Mutating an antibody Fv against multicystatin

The target is multicystatin from Danaus, possibly a single domain of it: MELVYFVYGIFIFNALFYSPVTAHVIGGEVEMDPNDPKYYAWAQEALDKQIGQEKLLVAVVTKATEQLVQGLITRLNFVAQSRDGNYLLICNAKIFEPLYSTRKEMEVDCQLPLTR

The starting Fv, with each chain numbered sequentially: VH: EVKLVESGGGLGQPGGSLRLSCATSGFTFGYSNMNWARQPPGKALEWLGFIKDKSRGETTEYSASVKGRFTISRDNSQGILYLQMNTLRAEDSATYYCARFDYPYDSYWGQGTSVTVSS VL: DVLMTQTPLSLPVSLGDQASISCRFSQSILYSNGNSYVEWYLQKSGQSPKLLIYKVSNRESGVPDRFSGSGSGTDFTLKISRVEAEDLGVYYCFQATHSPQTFGGGTKLEIK

The two are predicted to dock like this:
């Protein structure tokens, strides 16, 4: 419950669409501050778990959203770099946390900038 | 590597209190959910409760056997998980484990600390 | 609370036998995201529990393929196709779909 209404970007987007009650009620996807350190940590954990420990490093989180369902869905857009720093990947992660359980689910997809 | 080390076990008296600690390393504690479990000598494992990470408001859930008597808390700056055990009963005698279960494929347990409540 | 029954409580076997352990719940373990958060743990004497199977049928890294999990709804099974000495110990099912999360009563796998 605590995350539905803690987005500084919410009031900016709400002004643009004029449906703020619907946007920050249950089920609405809410823009979040991508600079919040938790998103860097969760993006890095997703890379480590799905691709390999420290094979790719998060460089910057560019977008974060949260959506309250029967649990919480966090969607992250971020840039990752190879360990040697020689190239970058464009990555997306989706992290689901059930409401009454500690068992999270995560997916991550990374692609070279020249694809898609 | 992920490490979990419980401490603070020992002898307690009925109606008394003990506080257990779980020192953690090898993961970002402040963004991780944490659990407590116990096992009485020669008996089955029992899940006791969890505390969610700081981004989830550190909300807690407890088993019926300890709800209202035990409190889970955390020190995110030091990476320490706590179990405050009040109103101890003889049935609370057990080995106590801290654990991290944040992903279905990740299960990390400490080695346990023993609590004996005299009857 | 979700009630659960793990059977049998004691399972004597000879090495090389197949073993089967059942866990039944008073209500469905299916979560709204389509997953069932049923786990199986092995605890050897003097050790902490070790995860074997998560989400019904997925083996943890390093767990031999002689371990398999199955089931849906309220009924779940762990099978060991050929028991080896390292498999002896107490097995627990665990559900994480409902609050409070719960362990089964355990099954001691032991030599006849």
């Amino acid at each position: 419950m605590e995350l539905v209404y803690f987005v500084y970007g919410i009031f900016i987007f709400n002004a643009l669409f004029y449906s703020p009650v619907t946007a920050h009620v249950i089920g609405g996807e809410v823009e979040m501050d991508p600079n919040d350190p938790k998103y860097y940590a969760w993006a890095q954990e997703a890379l480590d778990k799905q691709i390999g420990q420290e094979k790719l490093l998060v460089a910057v989180v560019t977008k974060a959203t949260e959506q309250l369902v029967q649990g919480l869905i966090t969607r992250l857009n971020f840039v990752a770099q190879s360990r040697d720093g020689n190239y970058l990947l464009i990555c997306n992660a989706k992290i689901f946390e059930p409401l009454y359980s500690t068992r999270k689910e995560m997916e991550v997809d990374c692609q070279l900038p020249l694809t898609r | 590597e992920v490490k979990l080390v419980e401490s603070g076990g020992g002898l307690g008296q009925p109606g008394g209190s003990l506080r257990l600690s779980c020192a953690t390393s090898g993961f970002t504690f402040g963004y991780s959910n944490m659990n407590w479990a116990r096992q009485p000598p020669g008996k089955a494992l029992e899940w006791l409760g969890f505390i969610k990470d700081k981004s989830r408001g550190e909300t807690t859930e407890y088993s019926a056997s300890v709800k209202g008597r035990f409190t889970i808390s955390r020190d995110n700056s030091q990476g320490i998980l706590y179990l405050q055990m009040n109103t101890l009963r003889a049935e609370d005698s057990a080995t106590y484990y801290c654990a991290r279960f944040d992903y279905p494929y990740d299960s990390y347990w400490g080695q346990g600390t023993s609590v004996t409540v005299s009857s | 609370d979700v009630l659960m029954t793990q059977t049998p409580l004691s399972l004597p076997v000879s090495l090389g036998d197949q073993a089967s352990i059942s866990c039944r719940f008073s209500q469905s373990i299916l979560y709204s995201n389509g997953n069932s958060y049923v786990e199986w743990y092995l605890q050897k004497s003097g050790q902490s529990p070790k995860l074997l199977i998560y989400k019904v049928s997925n083996r943890e890294s390093g767990v031999p393929d002689r371990f398999s999990g199955s089931g849906s709804g309220t009924d779940f099974t762990l099978k060991i196709s050929r028991v080896e000495a390292e498999d002896l110990g107490v097995y627990y099912c665990f559900q994480a779909t409902h609050s409070p999360q719960t362990f089964g009563g355990g099954t001691k796998l032991e030599i006849k």

Every structure and outcome here is a computed prediction, and none is a laboratory measurement.

1. With heavy-chain p.Arg56Lys/p.Phe101Leu/p.Asp102Glu, the modelled interface improves. In CDR-H2, Lys56 keeps the salt bridge to target Glu97 but, unlike arginine, stays clear of the like-charged target Lys38. In CDR-H3, Leu101 adds a backbone hydrogen bond to target Thr102, and the longer Glu102 pairs with target Lys49 as well as Lys104, though it also approaches target Glu45. Better charge matching may help, but no mutation can be credited alone. This candidate becomes the running best.

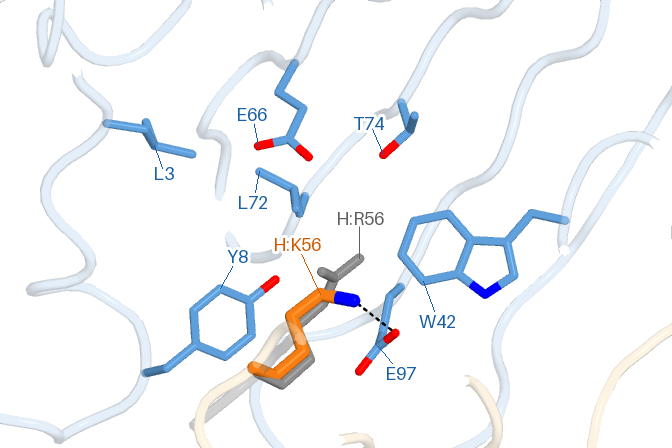
Heavy-chain p.Arg56Lys near target Trp42, Leu72 and Glu97, with the old side chain gray, the new one orange and target residues blue. Throughout, dashed lines are the polar contacts of just the one model drawn; the text follows the consensus of the predictions, so the two can differ.

2. Heavy-chain p.Lys52Trp/p.Lys56Val with light-chain p.Tyr31His is strongly disfavored by the calculation, which finds no reliable binding pose. In the running best, both lysines pair with target Glu97, while the CDR-L1 tyrosine hydrogen-bonds to the backbone of target Gln70 and Leu99. Uncharged tryptophan and valine cannot replace those salt bridges, and histidine has less reach than tyrosine, so two anchors may fail together.

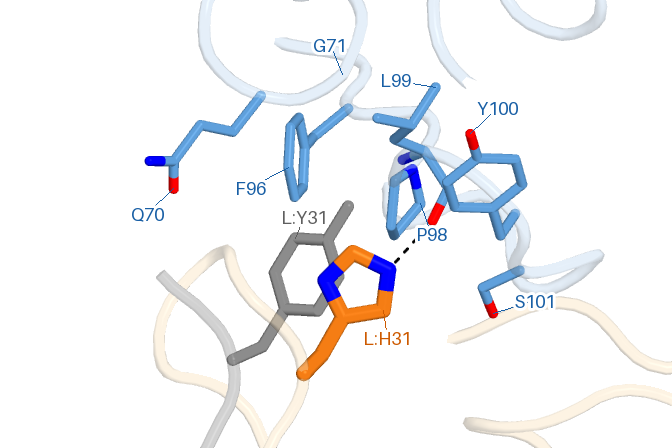
Light-chain p.Tyr31His near target Gln70, Phe96, Pro98 and Leu99.

3. Heavy-chain p.Tyr103Phe/p.Asp106Thr underperforms in silico. In CDR-H3, Tyr103 lies against target Arg103 and Glu105 and bonds to the backbone of target Lys104 and Met106, whereas Phe103 only grazes the latter pair. Thr106 gives up the aspartate's salt bridge to target Lys49. Since backbone bonds disappear too, the loop probably shifts. Neither mutation is carried forward.

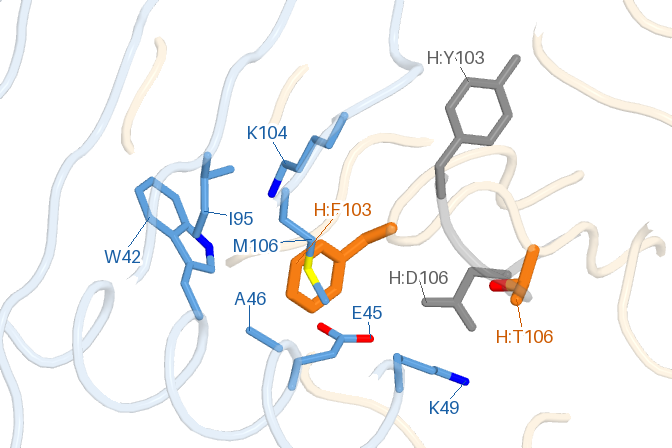
Heavy-chain p.Tyr103Phe/p.Asp106Thr near target Lys49, Lys104 and Met106, with the old binder laid onto the new pose.

4. Under heavy-chain p.Lys56Arg/p.Leu101Val and light-chain p.Tyr31Asn/p.Gln101Leu, the modelled interface deteriorates sharply. Arg56 pairs with target Glu66 and Glu97 but again nears target Lys38, and Val101 lacks the backbone bond to target Thr102. In the light chain, little Asn31 scarcely reaches target Gln70, and Leu101 in CDR-L3 cannot hydrogen-bond to target Arg103 as glutamine does. These losses seem to outweigh the added charge pairing.

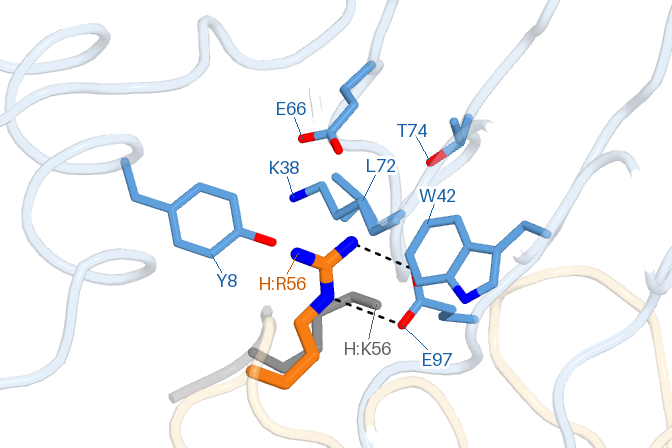
Heavy-chain p.Lys56Arg near target Lys38, Glu66 and Glu97.

5. Heavy-chain p.Tyr31Glu/p.Asn33Leu/p.Asn35Arg/p.Tyr103Gln underperforms badly in silico, leaving no trustworthy pose. In the running best, CDR-H1 Tyr31 covers the target helix at Pro37, Lys38, Ala41 and Trp42, while Asn33 and Asn35 hydrogen-bond to target Glu97 and Thr102, respectively. Removing aromatic rings at 31 and 103 while replacing these small polar residues plausibly spoils the fit in several places.

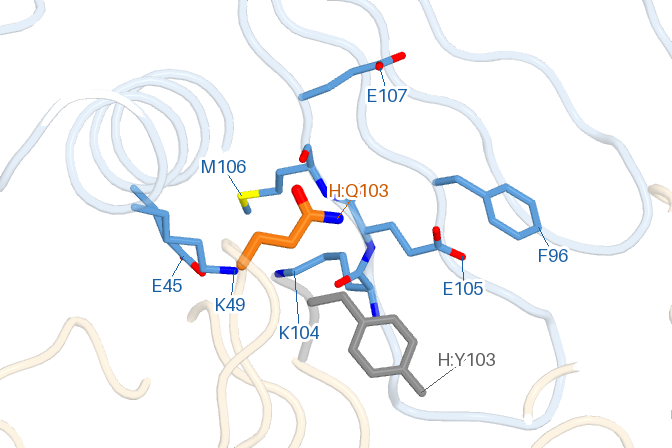
Heavy-chain p.Tyr103Gln near target Lys49, Lys104 and Met106, with the variant laid onto the earlier design's pose.

6. The calculation heavily disfavors heavy-chain p.Tyr31Asp/p.Asp53Ile/p.Tyr103Arg with light-chain p.Tyr31Phe, and the pose is again uncertain. Ile53 removes a negative charge that sits near target Glu97, but Asp31 offers no ring to the target helix, and Arg103 puts a positive charge where tyrosine lies among basic target residues. Light-chain Phe31 also lacks the hydroxyl that bonds to the target backbone. Any of these last changes could contribute.

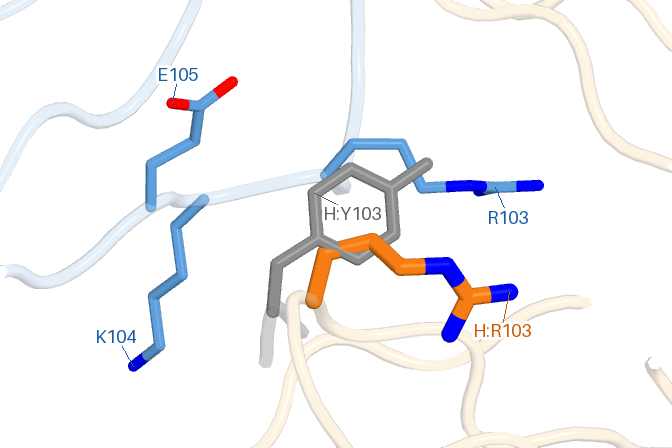
Heavy-chain p.Tyr103Arg near target Arg103, Lys104 and Glu105.

7. Combining heavy-chain p.Asp53Ile/p.Lys56Ala with light-chain p.Tyr31Asn makes the modelled interface deteriorate. Ile53 trades an unfavorable charge for packing against target Trp42. However, Ala56 is too short to reach target Leu72 or Glu97, and Asn31 loses the tyrosine's backbone bonds and its contact with target Phe96 and Pro98. The new hydrophobic contact apparently does not compensate.

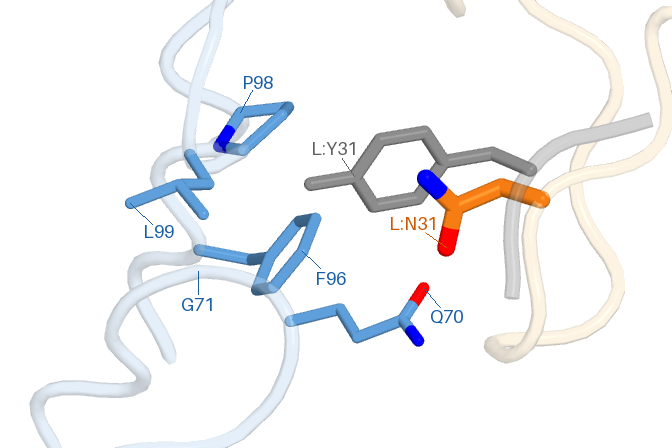
Light-chain p.Tyr31Asn near target Gln70, Phe96, Pro98 and Leu99.

8. Heavy-chain p.Leu101Ile with light-chain p.Tyr31Arg/p.Tyr37Asn/p.Ala96Arg is strongly disfavored by the calculation, and no dependable pose emerges. Both CDR-L1 tyrosines rest on target Pro98 in the running best, and Tyr37 also hydrogen-bonds to target Glu105. Ala96 of CDR-L3 and heavy-chain Leu101 both touch target Arg103. Losing the rings may matter, as may introducing a bulky positive residue beside that arginine.

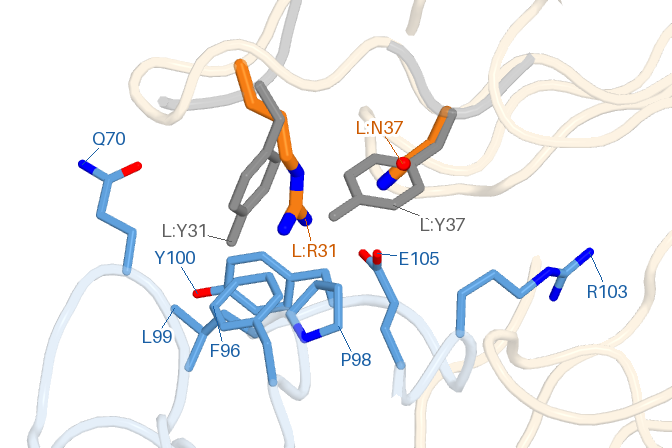
Light-chain p.Tyr31Arg/p.Tyr37Asn near target Gln70, Pro98 and Glu105, with the variant laid onto the earlier design's pose.

9. The candidate carrying heavy-chain p.Lys56Phe/p.Leu101Arg/p.Glu102Asp and light-chain p.Tyr31Asn underperforms by a wide margin in silico. Phe56 still touches target Leu72 and Glu97 but cannot form a salt bridge. Arg101 sets like charges together at target Arg103, and the shorter Asp102 keeps target Lys104 while losing Lys49. Asn31 makes no lasting contact. Poorer electrostatics probably compounds the loss of the tyrosine, and candidate 1 remains the running best.

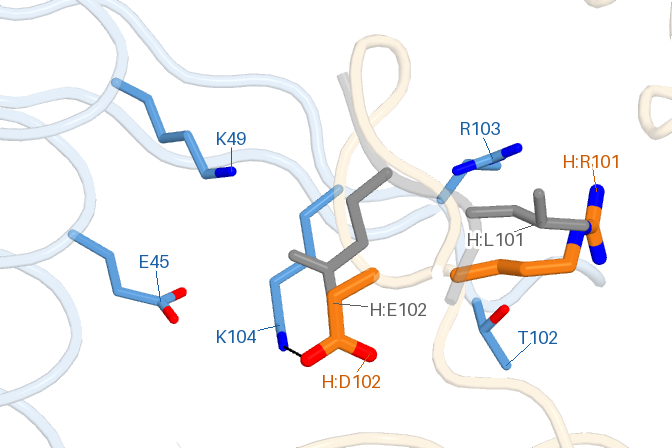
Heavy-chain p.Leu101Arg/p.Glu102Asp near target Lys49, Arg103 and Lys104.

10. Heavy-chain p.Pro104Asp/p.Asp106Thr with light-chain p.Lys55Asn/p.Ala96Ser is favored by the calculation. Where Pro104 only brushes the target, Asp104 forms a salt bridge to target Arg103, despite lying near target Glu105. Asn55 in CDR-L2 and Ser96 both hydrogen-bond to the same arginine. In exchange, position 55 loses its salt bridge to target Glu105, and position 106 loses its own to target Lys49. Surrounding the arginine with polar partners may more than repay this. All four mutations enter the running best.

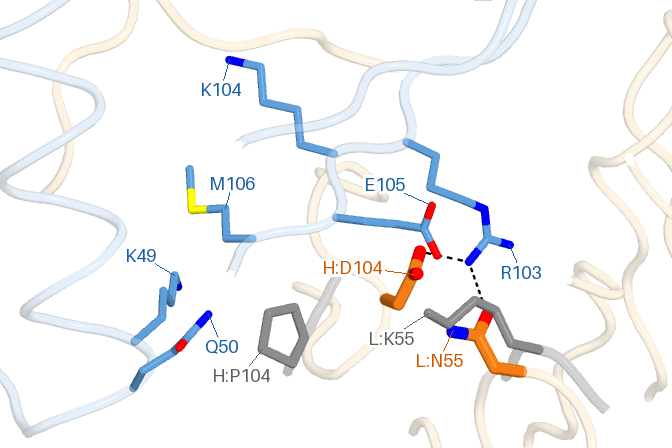
Heavy-chain p.Pro104Asp and light-chain p.Lys55Asn near target Arg103 and Glu105.

11. Heavy-chain p.Lys56Asn with light-chain p.Asn33Tyr is disfavored by the calculation. In CDR-L1, Tyr33 packs against target Val69 and Phe96, where asparagine makes little contact. Asn56, however, reduces the salt bridge with target Glu97 to a neutral hydrogen bond. The result suggests that the charge is worth more than the extra packing, though the mutations are not tested separately.

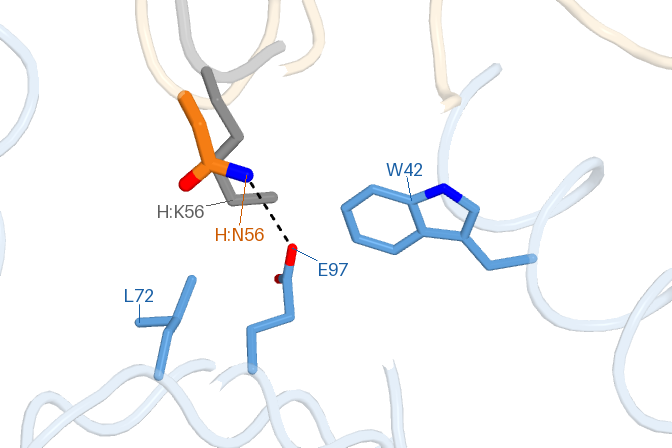
Heavy-chain p.Lys56Asn near target Trp42, Leu72 and Glu97.

12. The modelled interface deteriorates with heavy-chain p.Tyr31Phe/p.Asn35Asp/p.Phe50Tyr and light-chain p.Tyr37Val. Phe31 preserves the helix packing but loses a hydrogen bond with target Lys104. Asp35 still bonds to target Thr102, and Tyr50 in CDR-H2 stays against target Tyr100 and Thr102. Val37 loses target Pro98 and Glu105, and the nearby light-chain Tyr31 loses its bonds to the target backbone. Weakened CDR-L1 contacts are therefore a plausible cause.

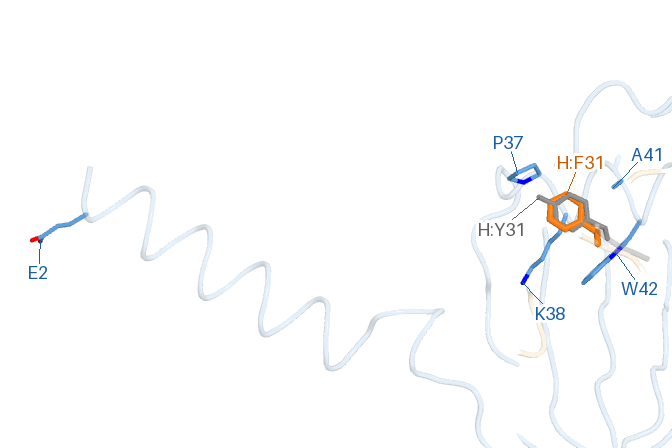
Heavy-chain p.Tyr31Phe near target Pro37, Lys38, Ala41 and Trp42.

13. Heavy-chain p.Tyr103Phe with light-chain p.Asn55Lys outperforms the running best in silico and replaces it. Phe103 keeps the tyrosine's packing on target Glu45, Lys49, Lys104 and Met106 and also reaches target Trp42. Lys55 gives up the bond to target Arg103 and restores the salt bridge to target Glu105. Phe103 and Thr106 fare poorly together in candidate 3, so their value may depend on neighbors such as heavy-chain Asp104, or the restored lysine may supply this gain.

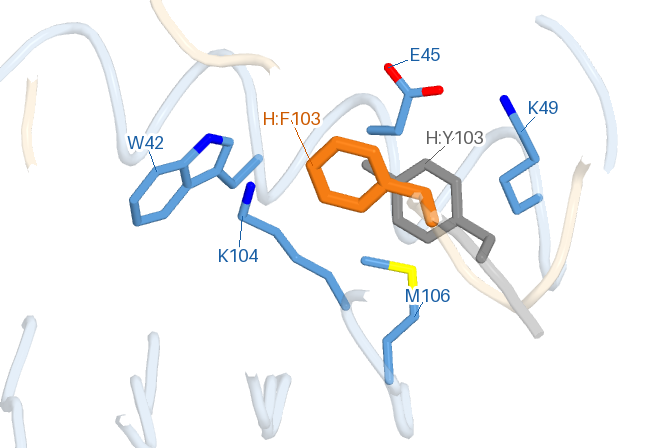
Heavy-chain p.Tyr103Phe near target Trp42, Glu45, Lys49, Lys104 and Met106.

14. After light-chain p.Tyr31Phe/p.Asn35Pro, the modelled interface deteriorates severely. Neither new residue holds a steady contact. Asn35 only skims target Glu105 beforehand, whereas Tyr31 bonds to the backbone of target Gln70 and Leu99 and packs on Pro98. The missing hydroxyl is a likely cause, although proline could also distort CDR-L1. Both mutations are discarded.

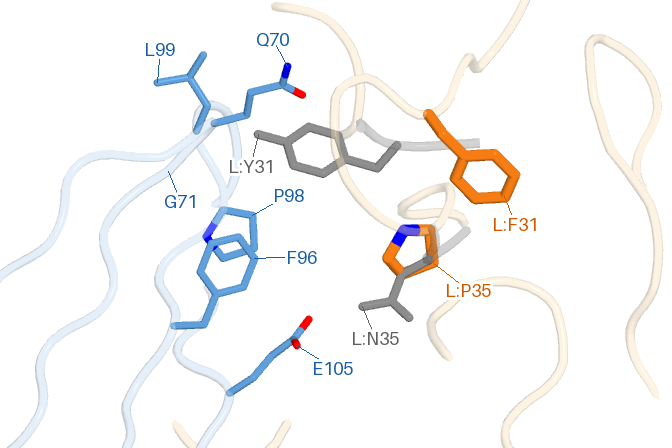
Light-chain p.Tyr31Phe/p.Asn35Pro near target Gln70, Pro98, Leu99 and Glu105.

Candidate 13 is the overall best and far outperforms the starting Fv in silico, with a confidently predicted interface. It carries heavy-chain p.Arg56Lys/p.Phe101Leu/p.Asp102Glu/p.Tyr103Phe/p.Pro104Asp/p.Asp106Thr and light-chain p.Ala96Ser.

Its sequence is: VH: EVKLVESGGGLGQPGGSLRLSCATSGFTFGYSNMNWARQPPGKALEWLGFIKDKSKGETTEYSASVKGRFTISRDNSQGILYLQMNTLRAEDSATYYCARLEFDYTSYWGQGTSVTVSS VL: DVLMTQTPLSLPVSLGDQASISCRFSQSILYSNGNSYVEWYLQKSGQSPKLLIYKVSNRESGVPDRFSGSGSGTDFTLKISRVEAEDLGVYYCFQSTHSPQTFGGGTKLEIK

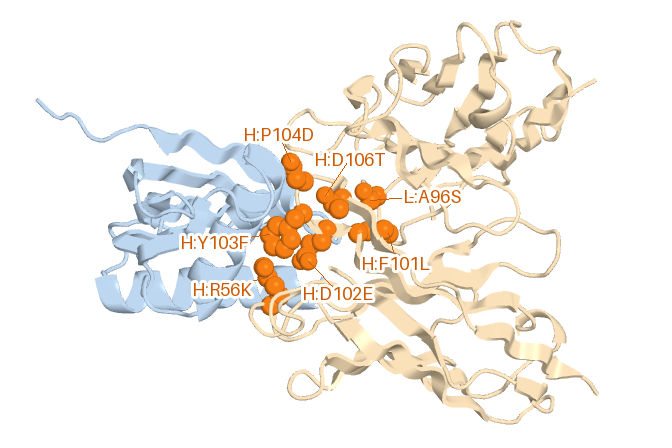
The final complex, with the target pale blue, the binder pale orange and side chains that differ from the start as orange spheres.

Against this target, the predictions favor aromatic anchors surrounded by matched charges. Heavy-chain Tyr31 and Phe103 cover the target helix, while light-chain Tyr31 and Tyr37 combine packing on target Pro98 with hydrogen bonds. Every candidate that replaces light-chain Tyr31 loses ground, although it is never mutated alone.

The favored charge pattern places heavy-chain Lys52 and Lys56 at target Glu97, light-chain Lys55 at target Glu105, and heavy-chain Glu102 at target Lys104. Small polar residues suit heavy-chain 33 and 35, beside target Thr102. Target Arg103 takes acidic or hydrogen-bonding partners, which in the final model include light-chain Glu39 and Tyr41. Heavy-chain Asp104 has by then moved to target Gln50 and the Lys104 backbone, so individual CDR-H3 contacts deserve caution.

The predictions argue against shrinking the aromatic anchors, removing the CDR-L1 hydroxyls, neutralizing the lysines at target Glu97, or bringing arginine close to target Lys38 or Arg103.